Designing a minibinder for a PqqD family protein

This site on a bacterial HPr-rel-A system PqqD family protein poses a mixed chemical problem. Its strands offer backbone groups that can hydrogen-bond, aromatic rings lie among them and on a neighboring helix, and acidic side chains sit close by. A binder has to cover the greasy parts while making up for the water it strips from the polar ones.

Target sequence: MSKLNSLAISDNGFIFKPSTGESFTTNDLGLVIINLLKEGKSNEEIISAITEEFEVDAITAERDLYDYLDFLRTEKMID

Starting minibinder, 90 residues: SNSEAEEEAEELLEEYAAILRENFPGNEEVEESIEVLRRIARSEYAEELAEELKEGLAEYRERLERDESPHLIVPLPKVGEIVEKFLAEQ

Folding the sequences together gives this model.
């Protein structure tokens, strides 16, 4: 949670990690995910938001969310 | 040679810095990170930095050419290890 607050995130899908100087790009779906994570939304809330905003079912949304979380953990952007 | 590597790293860094400043105007942490990377560009790590910047900037440009990206998230310049090594030696 606190690690996400240190990230800089642009509306263009650019993410900057000040502690390492590293950056990442994320697509529109990923941008929704990371912004909702920063707001403290639950996984269920994020899955619902994805299915409402994009043309994907809940199973696909859940898989995308977990893949995103795994990436963030690997890059030490969350615990 | 190192001077050629330093020149290339500096050029690529200015391109990366321009992208960062465009996305995060006035961000003090961005400016501090650019300064660390500039010191690295003038060090014996210049060639390694240039390689990572070149690869990351190429990925960024390719992303800009697509209508949609299939990837939820991708890394750009992978400079973290270089930064850690450089700072550990300071």
């Amino acid at each position: 949670m606190s690690k996400l607050n240190s990230l800089a995130i642009s509306d263009n899908g650019f993410i900057f990690k000040p502690s390492t100087g590293e950056s990442f790009t994320t697509n529109d779906l990923g941008l929704v995910i990371i912004n909702l994570l920063k707001e403290g939304k639950s996984n269920e809330e994020i899955i619902s938001a994805i299915t409402e905003e994009f043309e994907v079912d809940a199973i696909t949304a859940e898989r995308d969310l977990y893949d995103y979380l795994d990436f963030l953990r690997t890059e030490k952007m969350i615990d | 040679s190192n001077s050629e590597a330093e020149e290339e790293a500096e050029e690529l860094l200015e391109e990366y810095a321009a992208i960062l400043r465009e996305n995060f105007p006035g961000n003090e942490e961005v400016e501090e990170s650019i300064e660390v990377l500039r010191r690295i560009a003038r060090s014996e790590y210049a060639e390694e930095l240039a390689e990572e910047l070149k690869e990351g900037l190429a990925e960024y440009r390719e992303r800009l050419e697509r209508d949609e990206s299939p990837h939820l998230i991708v890394p750009l310049p992978k400079v973290g290890e270089i930064v850690e090594k450089f700072l550990a030696e300071q």

At the start, the binder's first two helices and the loop between them cover target F14 and F16. A short binder strand pairs with target S23 and T25, while binder L72 and I73 reach the target helix carrying Y68 and F71.

All structures and binding effects here are computed rather than measured. Each step makes changes to the baseline, the best design so far, and they carry forward only if they improve on it.

1. On this prediction, Y16V with L72Y would make binding much weaker. In the baseline, binder Y16 in the first helix hydrogen-bonds to target G21 and S23, and loop residue L72 rests against target L29, D64 and Y68. The variant has no reliable pose. Valine cannot supply tyrosine's hydroxyl and a ring at 72 may fit poorly, but either change could be responsible.

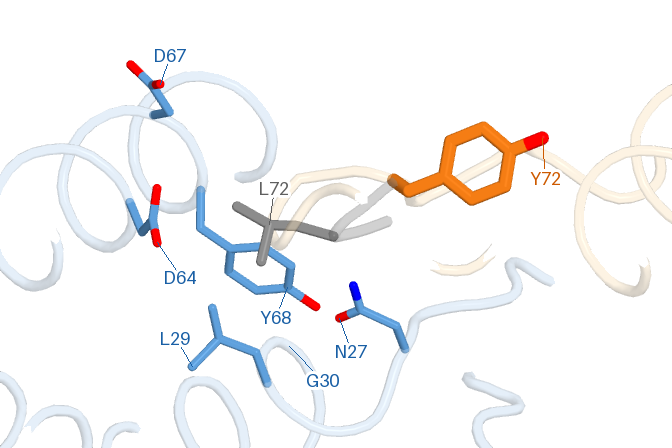
L72Y, with the old side chain in gray and the new in orange, near target L29, D64 and Y68 in blue. Each close-up shows one of several predicted models, with close polar atoms joined by dashes; only those that persist from model to model count as bonds in the text.

2. S33Y with G80R seems to hurt predicted binding. Binder Y33, in the second helix, adds a hydrogen bond to the target G21 backbone, and R80 trades a backbone bond for salt bridges with target E22 and E75. However, binder Y16 loses its own bond to G21, and binder L20 leaves target F16. The new contacts may come at the expense of better ones.

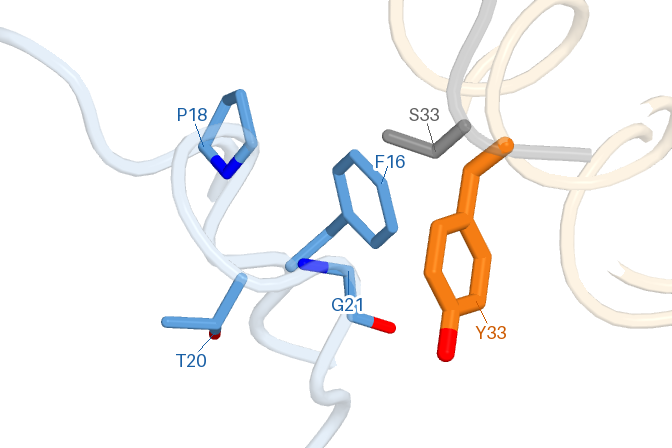
S33Y beside target F16, P18, T20 and G21.

3. The computed call for H71P, L72E and V79F is essentially no change, so the baseline stays. Binder E72 keeps its backbone bonds but gives up leucine's packing on target L29, D64 and Y68, which binder P71 now covers. Binder F79 adds contact with target G21. Plausibly, proline compensates for the missing leucine.

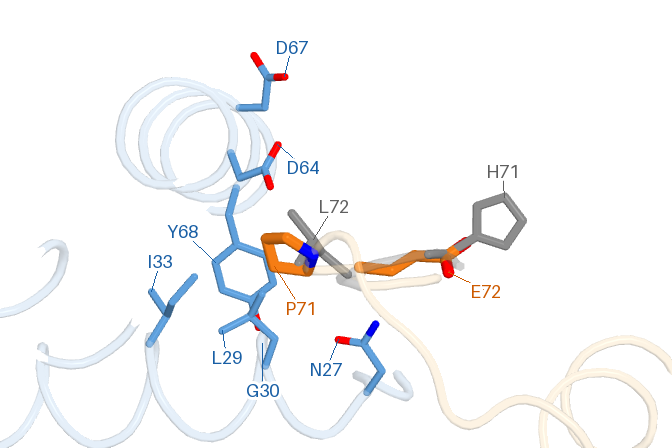
L72E and H71P near target N27, L29, D64 and Y68.

4. With H71G and V74F, the modelled interaction benefits, and this becomes the baseline. The contacts do not explain why. Binder positions 71 and 74 make the same backbone bonds as before, to target N27 and T25 respectively, while binder N23 and R63 lose contacts. Neither change can be credited alone.

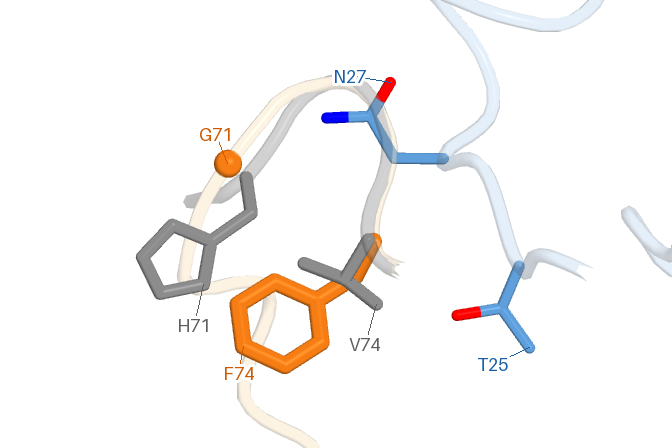
V74F and H71G beside target T25 and N27.

5. When L20W, N23F and G80K are introduced, the predicted complex is much weaker. Binder L20 and N23 previously lay against target F16 and F14, and the binder G80 backbone bonded to target E22. The variant cannot be placed with confidence, so crowding by larger rings on the first helix is only a guess.

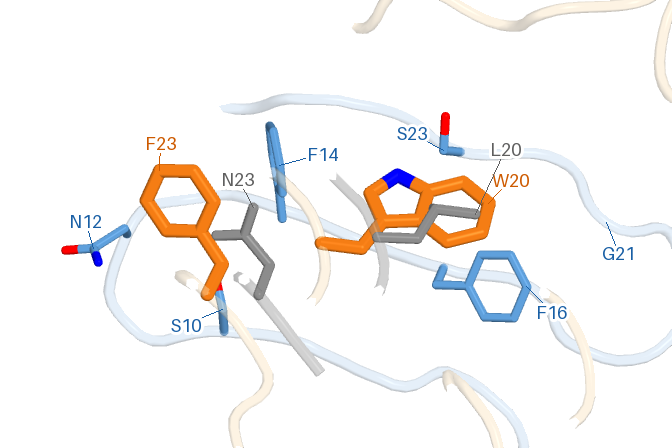
L20W and N23F near target S10, F14 and F16.

6. With S33F, L72H and L76Q in place, the target is expected to be engaged far less well than by the baseline. Binder F33 reaches target G21 but loses serine's bond to target P18. Binder H72 only grazes the target, without leucine's backbone bonds, and Q76 hydrogen-bonds to target T25 but leaves target F14. Losing both leucines probably costs more than the new contacts return.

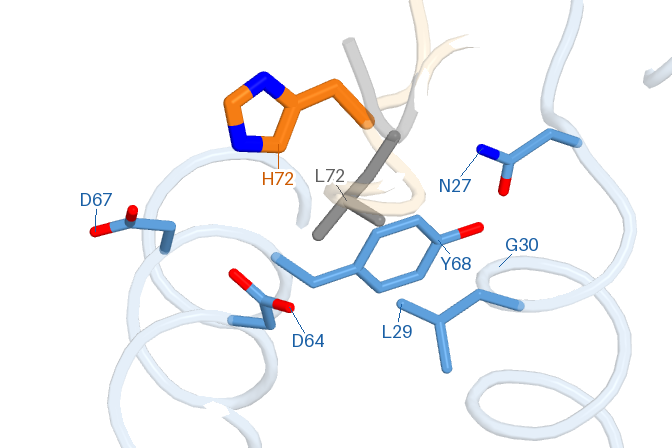
L72H near target N27, L29, D64 and Y68.

7. V30I, L72F and V79K are predicted to make binding much weaker. In the baseline, binder V30 touches target F16, and binder L72 both bonds to target T26 and N27 and packs against the target's helices. No dependable pose emerges, so the contacts cannot say which change is at fault.

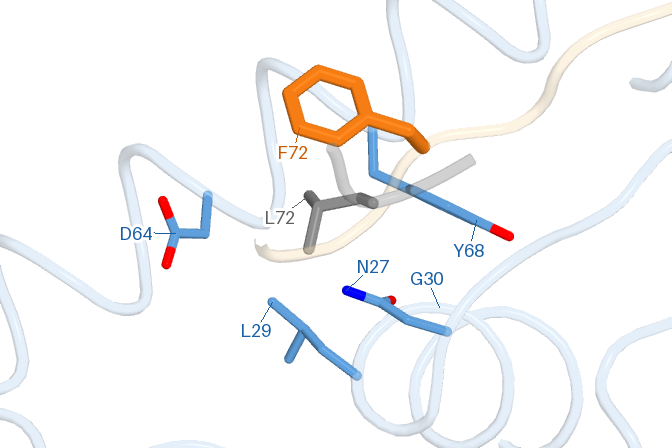
L72F beside target N27, L29, D64 and Y68.

8. L20F with S69L seems to hurt modelled binding badly. Binder F20 spreads from target F16 onto F14 and S23, while binder L76 loses its hold on F14. Binder position 69 has little contact before or after. The larger ring may be displacing a useful neighbor.

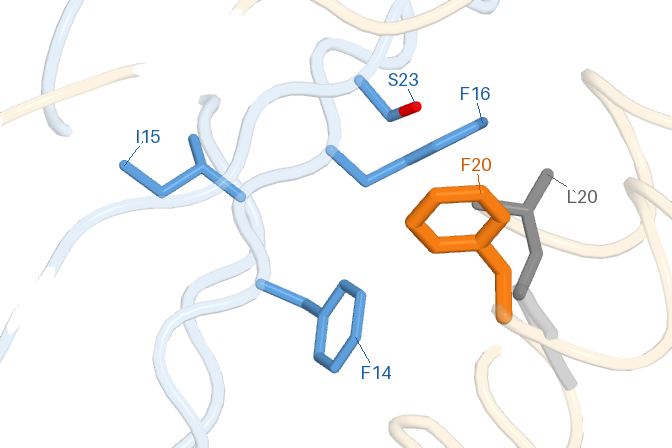
L20F among target F14, I15, F16 and S23.

9. The predicted call for R38K, L64K and P77I is a large gain, and all three enter the baseline. Binder positions 38 and 64 make no steady target contact in either form. In the binder strand, P77 only brushed target E22, whereas I77 packs against target S23 and pairs with its backbone. Proline lacks a backbone NH, so replacing it plausibly extends the strand pairing, though this change is not tested alone.

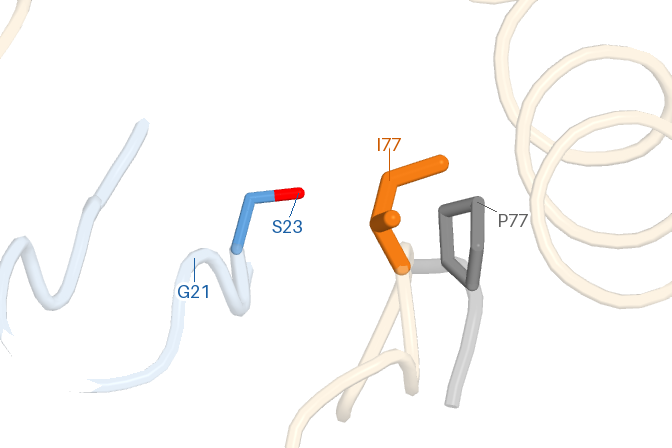
P77I beside target G21 and S23.

10. With V30L and I73R, the computed interaction suffers greatly. Binder L30 touches target F16 just as valine did. Binder I73 nestled against target T26, Y68 and F71; arginine keeps only F71 and forms a salt bridge with target D67. Binder L72 and P75 also lose contacts, suggesting that a long charged side chain unsettles this aromatic patch.

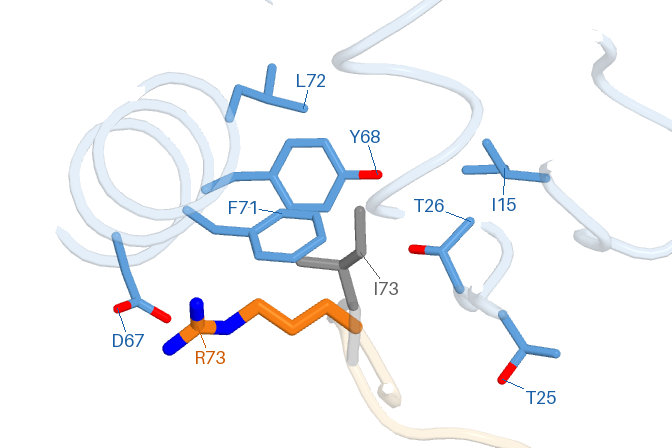
I73R near target T26, D67, Y68 and F71.

11. When Y16P, L20V and N27M are introduced, the modelled complex is much weaker. Binder P16 loses tyrosine's packing and its bonds to target G21 and S23, and V20 scarcely reaches target F16. Binder M27 gains packing on target A8, F16 and P18, apparently too little to compensate. Proline may also distort the first helix.

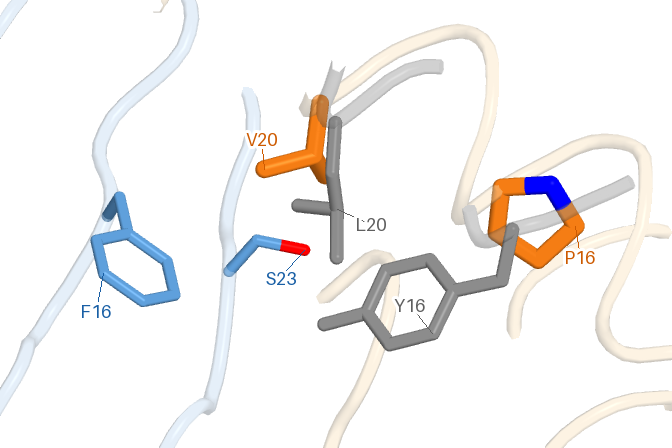
Y16P and L20V near target F16 and S23, with the old binder laid onto the new pose.

12. With E29L, L72K and L76F in place, predicted engagement is worse than the baseline's. Binder L29 still touches target P18, K72 keeps its packing and adds a salt bridge to target D64, and F76 touches more of the target strand. Yet binder L20, P75 and I77 each lose packing, perhaps because the ring at 76 nudges them aside.

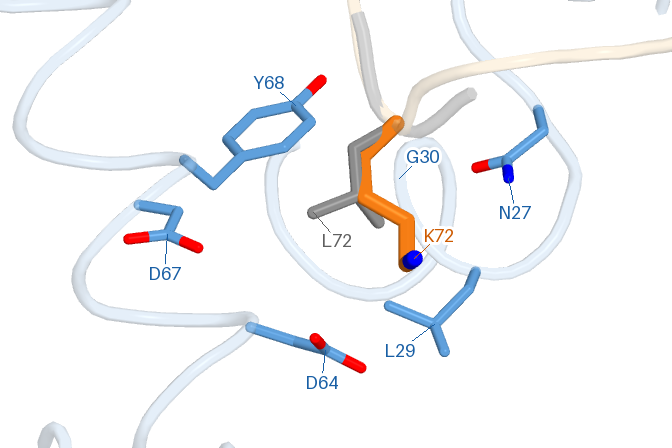
L72K near target L29, D64, D67 and Y68.

13. On this prediction, N23E, P70L and L76Y would weaken binding. Binder E23 adds a hydrogen bond to target N12, and L70 makes no lasting contact. Binder Y76 adds packing on target S23 and F24, but binder L20 again loses target F14. The echo of step 12 hints at competition for space around that ring.

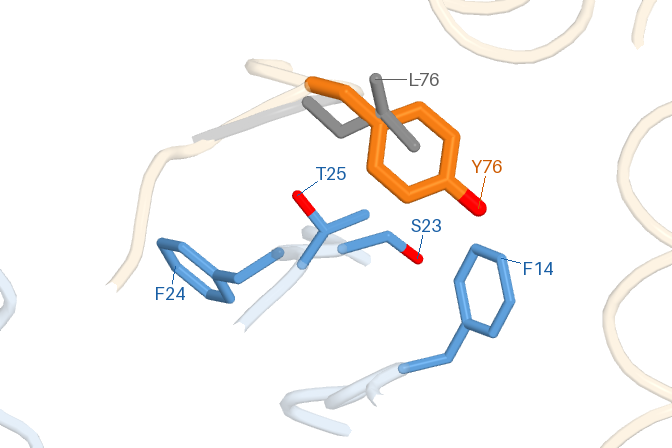
L76Y beside target F14, S23, F24 and T25.

14. I73V, L76W and G80S seem to hurt computed binding severely. Binder V73 and W76 both gain target F24 while losing target T26 and T25 respectively, and S80 adds a bond to target E22. Binder L72 loses its backbone pairing with target N27, and binder N23 lets go of target S10. Resizing the strand's side chains may shift the whole fit.

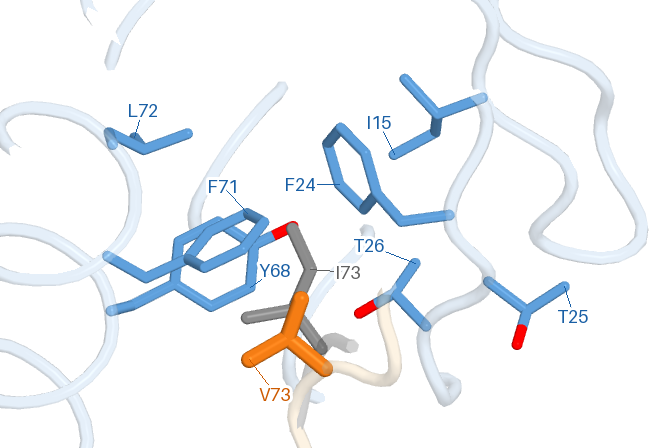
I73V near target F24, T26, Y68 and F71.

15. The predicted call for Y16F, P75K and V79F is a large loss. Binder F16 keeps its packing but, lacking the hydroxyl, drops the bonds to target G21 and S23. Binder K75 leaves target F71 and forms salt bridges with target E22 and E75, while position 79 still touches target G21. The salt bridges apparently cannot make up for what is lost.

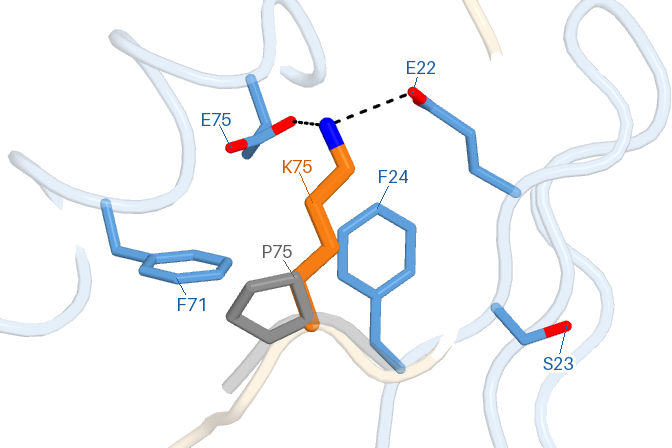
P75K near target E22, F24, F71 and E75.

16. With N23Y and F24R, the modelled interaction suffers heavily. Binder Y23 keeps its packing and moves its hydrogen bond from target S10 to N12. Binder F24 covered target A8, I9, S10, F14 and F16, but arginine reaches only A8. Losing that broad cover is the likelier cause.

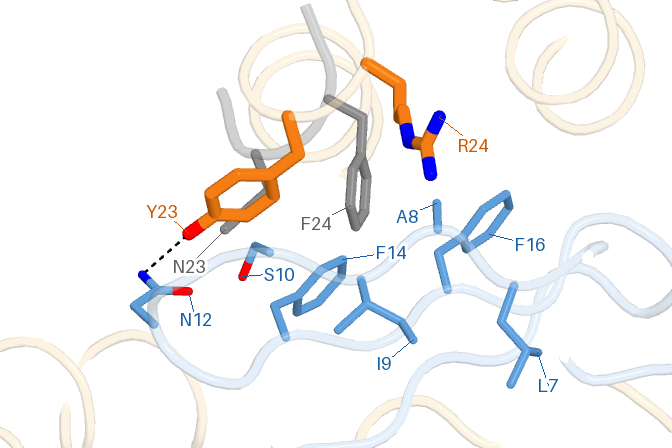
F24R and N23Y near target A8, S10, N12, F14 and F16.

17. When L72S, I73F and I77G are introduced, the predicted complex is much weaker. Binder F73 gains contacts, including target I15 and M77. But binder S72 loses leucine's packing and its pairing with target N27, and G77 no longer pairs with target S23. Glycine has a backbone NH, so position 77 probably also needs a side chain that favors a strand.

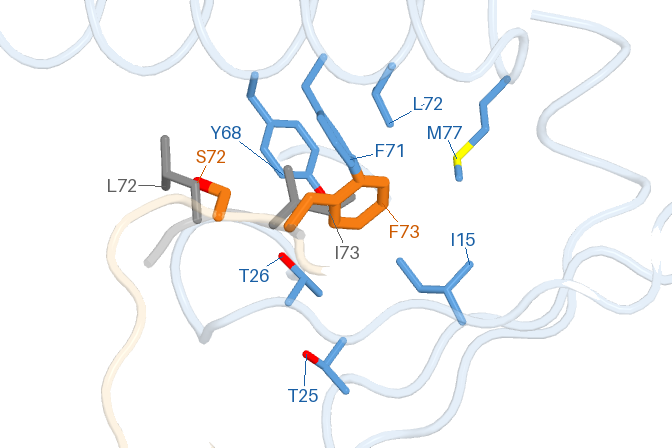
L72S and I73F near target I15, T26, Y68, F71 and M77.

The best design is the baseline from step 9, carrying R38K, L64K, H71G, V74F and P77I. It is predicted to bind far better than the start, with a confidently modelled interface.

Final sequence: SNSEAEEEAEELLEEYAAILRENFPGNEEVEESIEVLKRIARSEYAEELAEELKEGLAEYRERKERDESPGLIFPLIKVGEIVEKFLAEQ

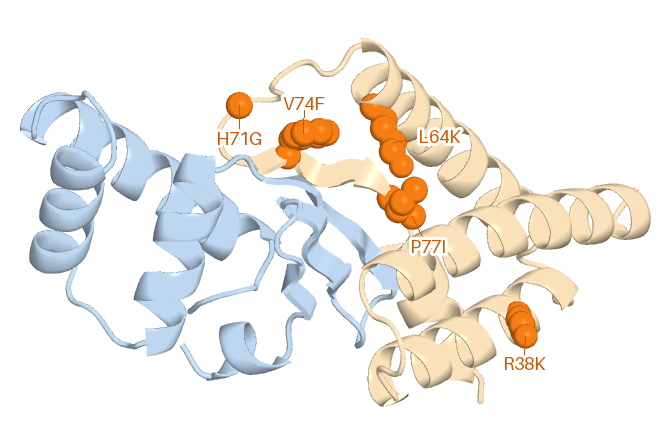
The final complex, with the target in pale blue, the binder in pale orange and side chains that differ from the start as orange spheres.

The predictions favor a binder whose residues 72 to 77 pair backbone to backbone with target S23, T25 and N27. Along that stretch they favor moderately sized nonpolar side chains: leucine at 72 and isoleucine at 73 against target Y68, proline at 75 against target F24 and F71, leucine at 76 against target F14, and isoleucine at 77. Binder G71 and F74 help as a pair, for unclear reasons. Elsewhere, the favored binder keeps Y16 with its hydroxyl toward target G21 and S23, and its own L20 and F24 over target F14 and F16.

Because the changes come in groups, the cautions are inferences. The predictions argue against larger rings at binder 20, 33, 72 and 76, against proline or glycine at 77, and against trading nonpolar packing for salt bridges. An added contact seems worth little here if it costs a neighbor its packing or breaks the backbone pairing.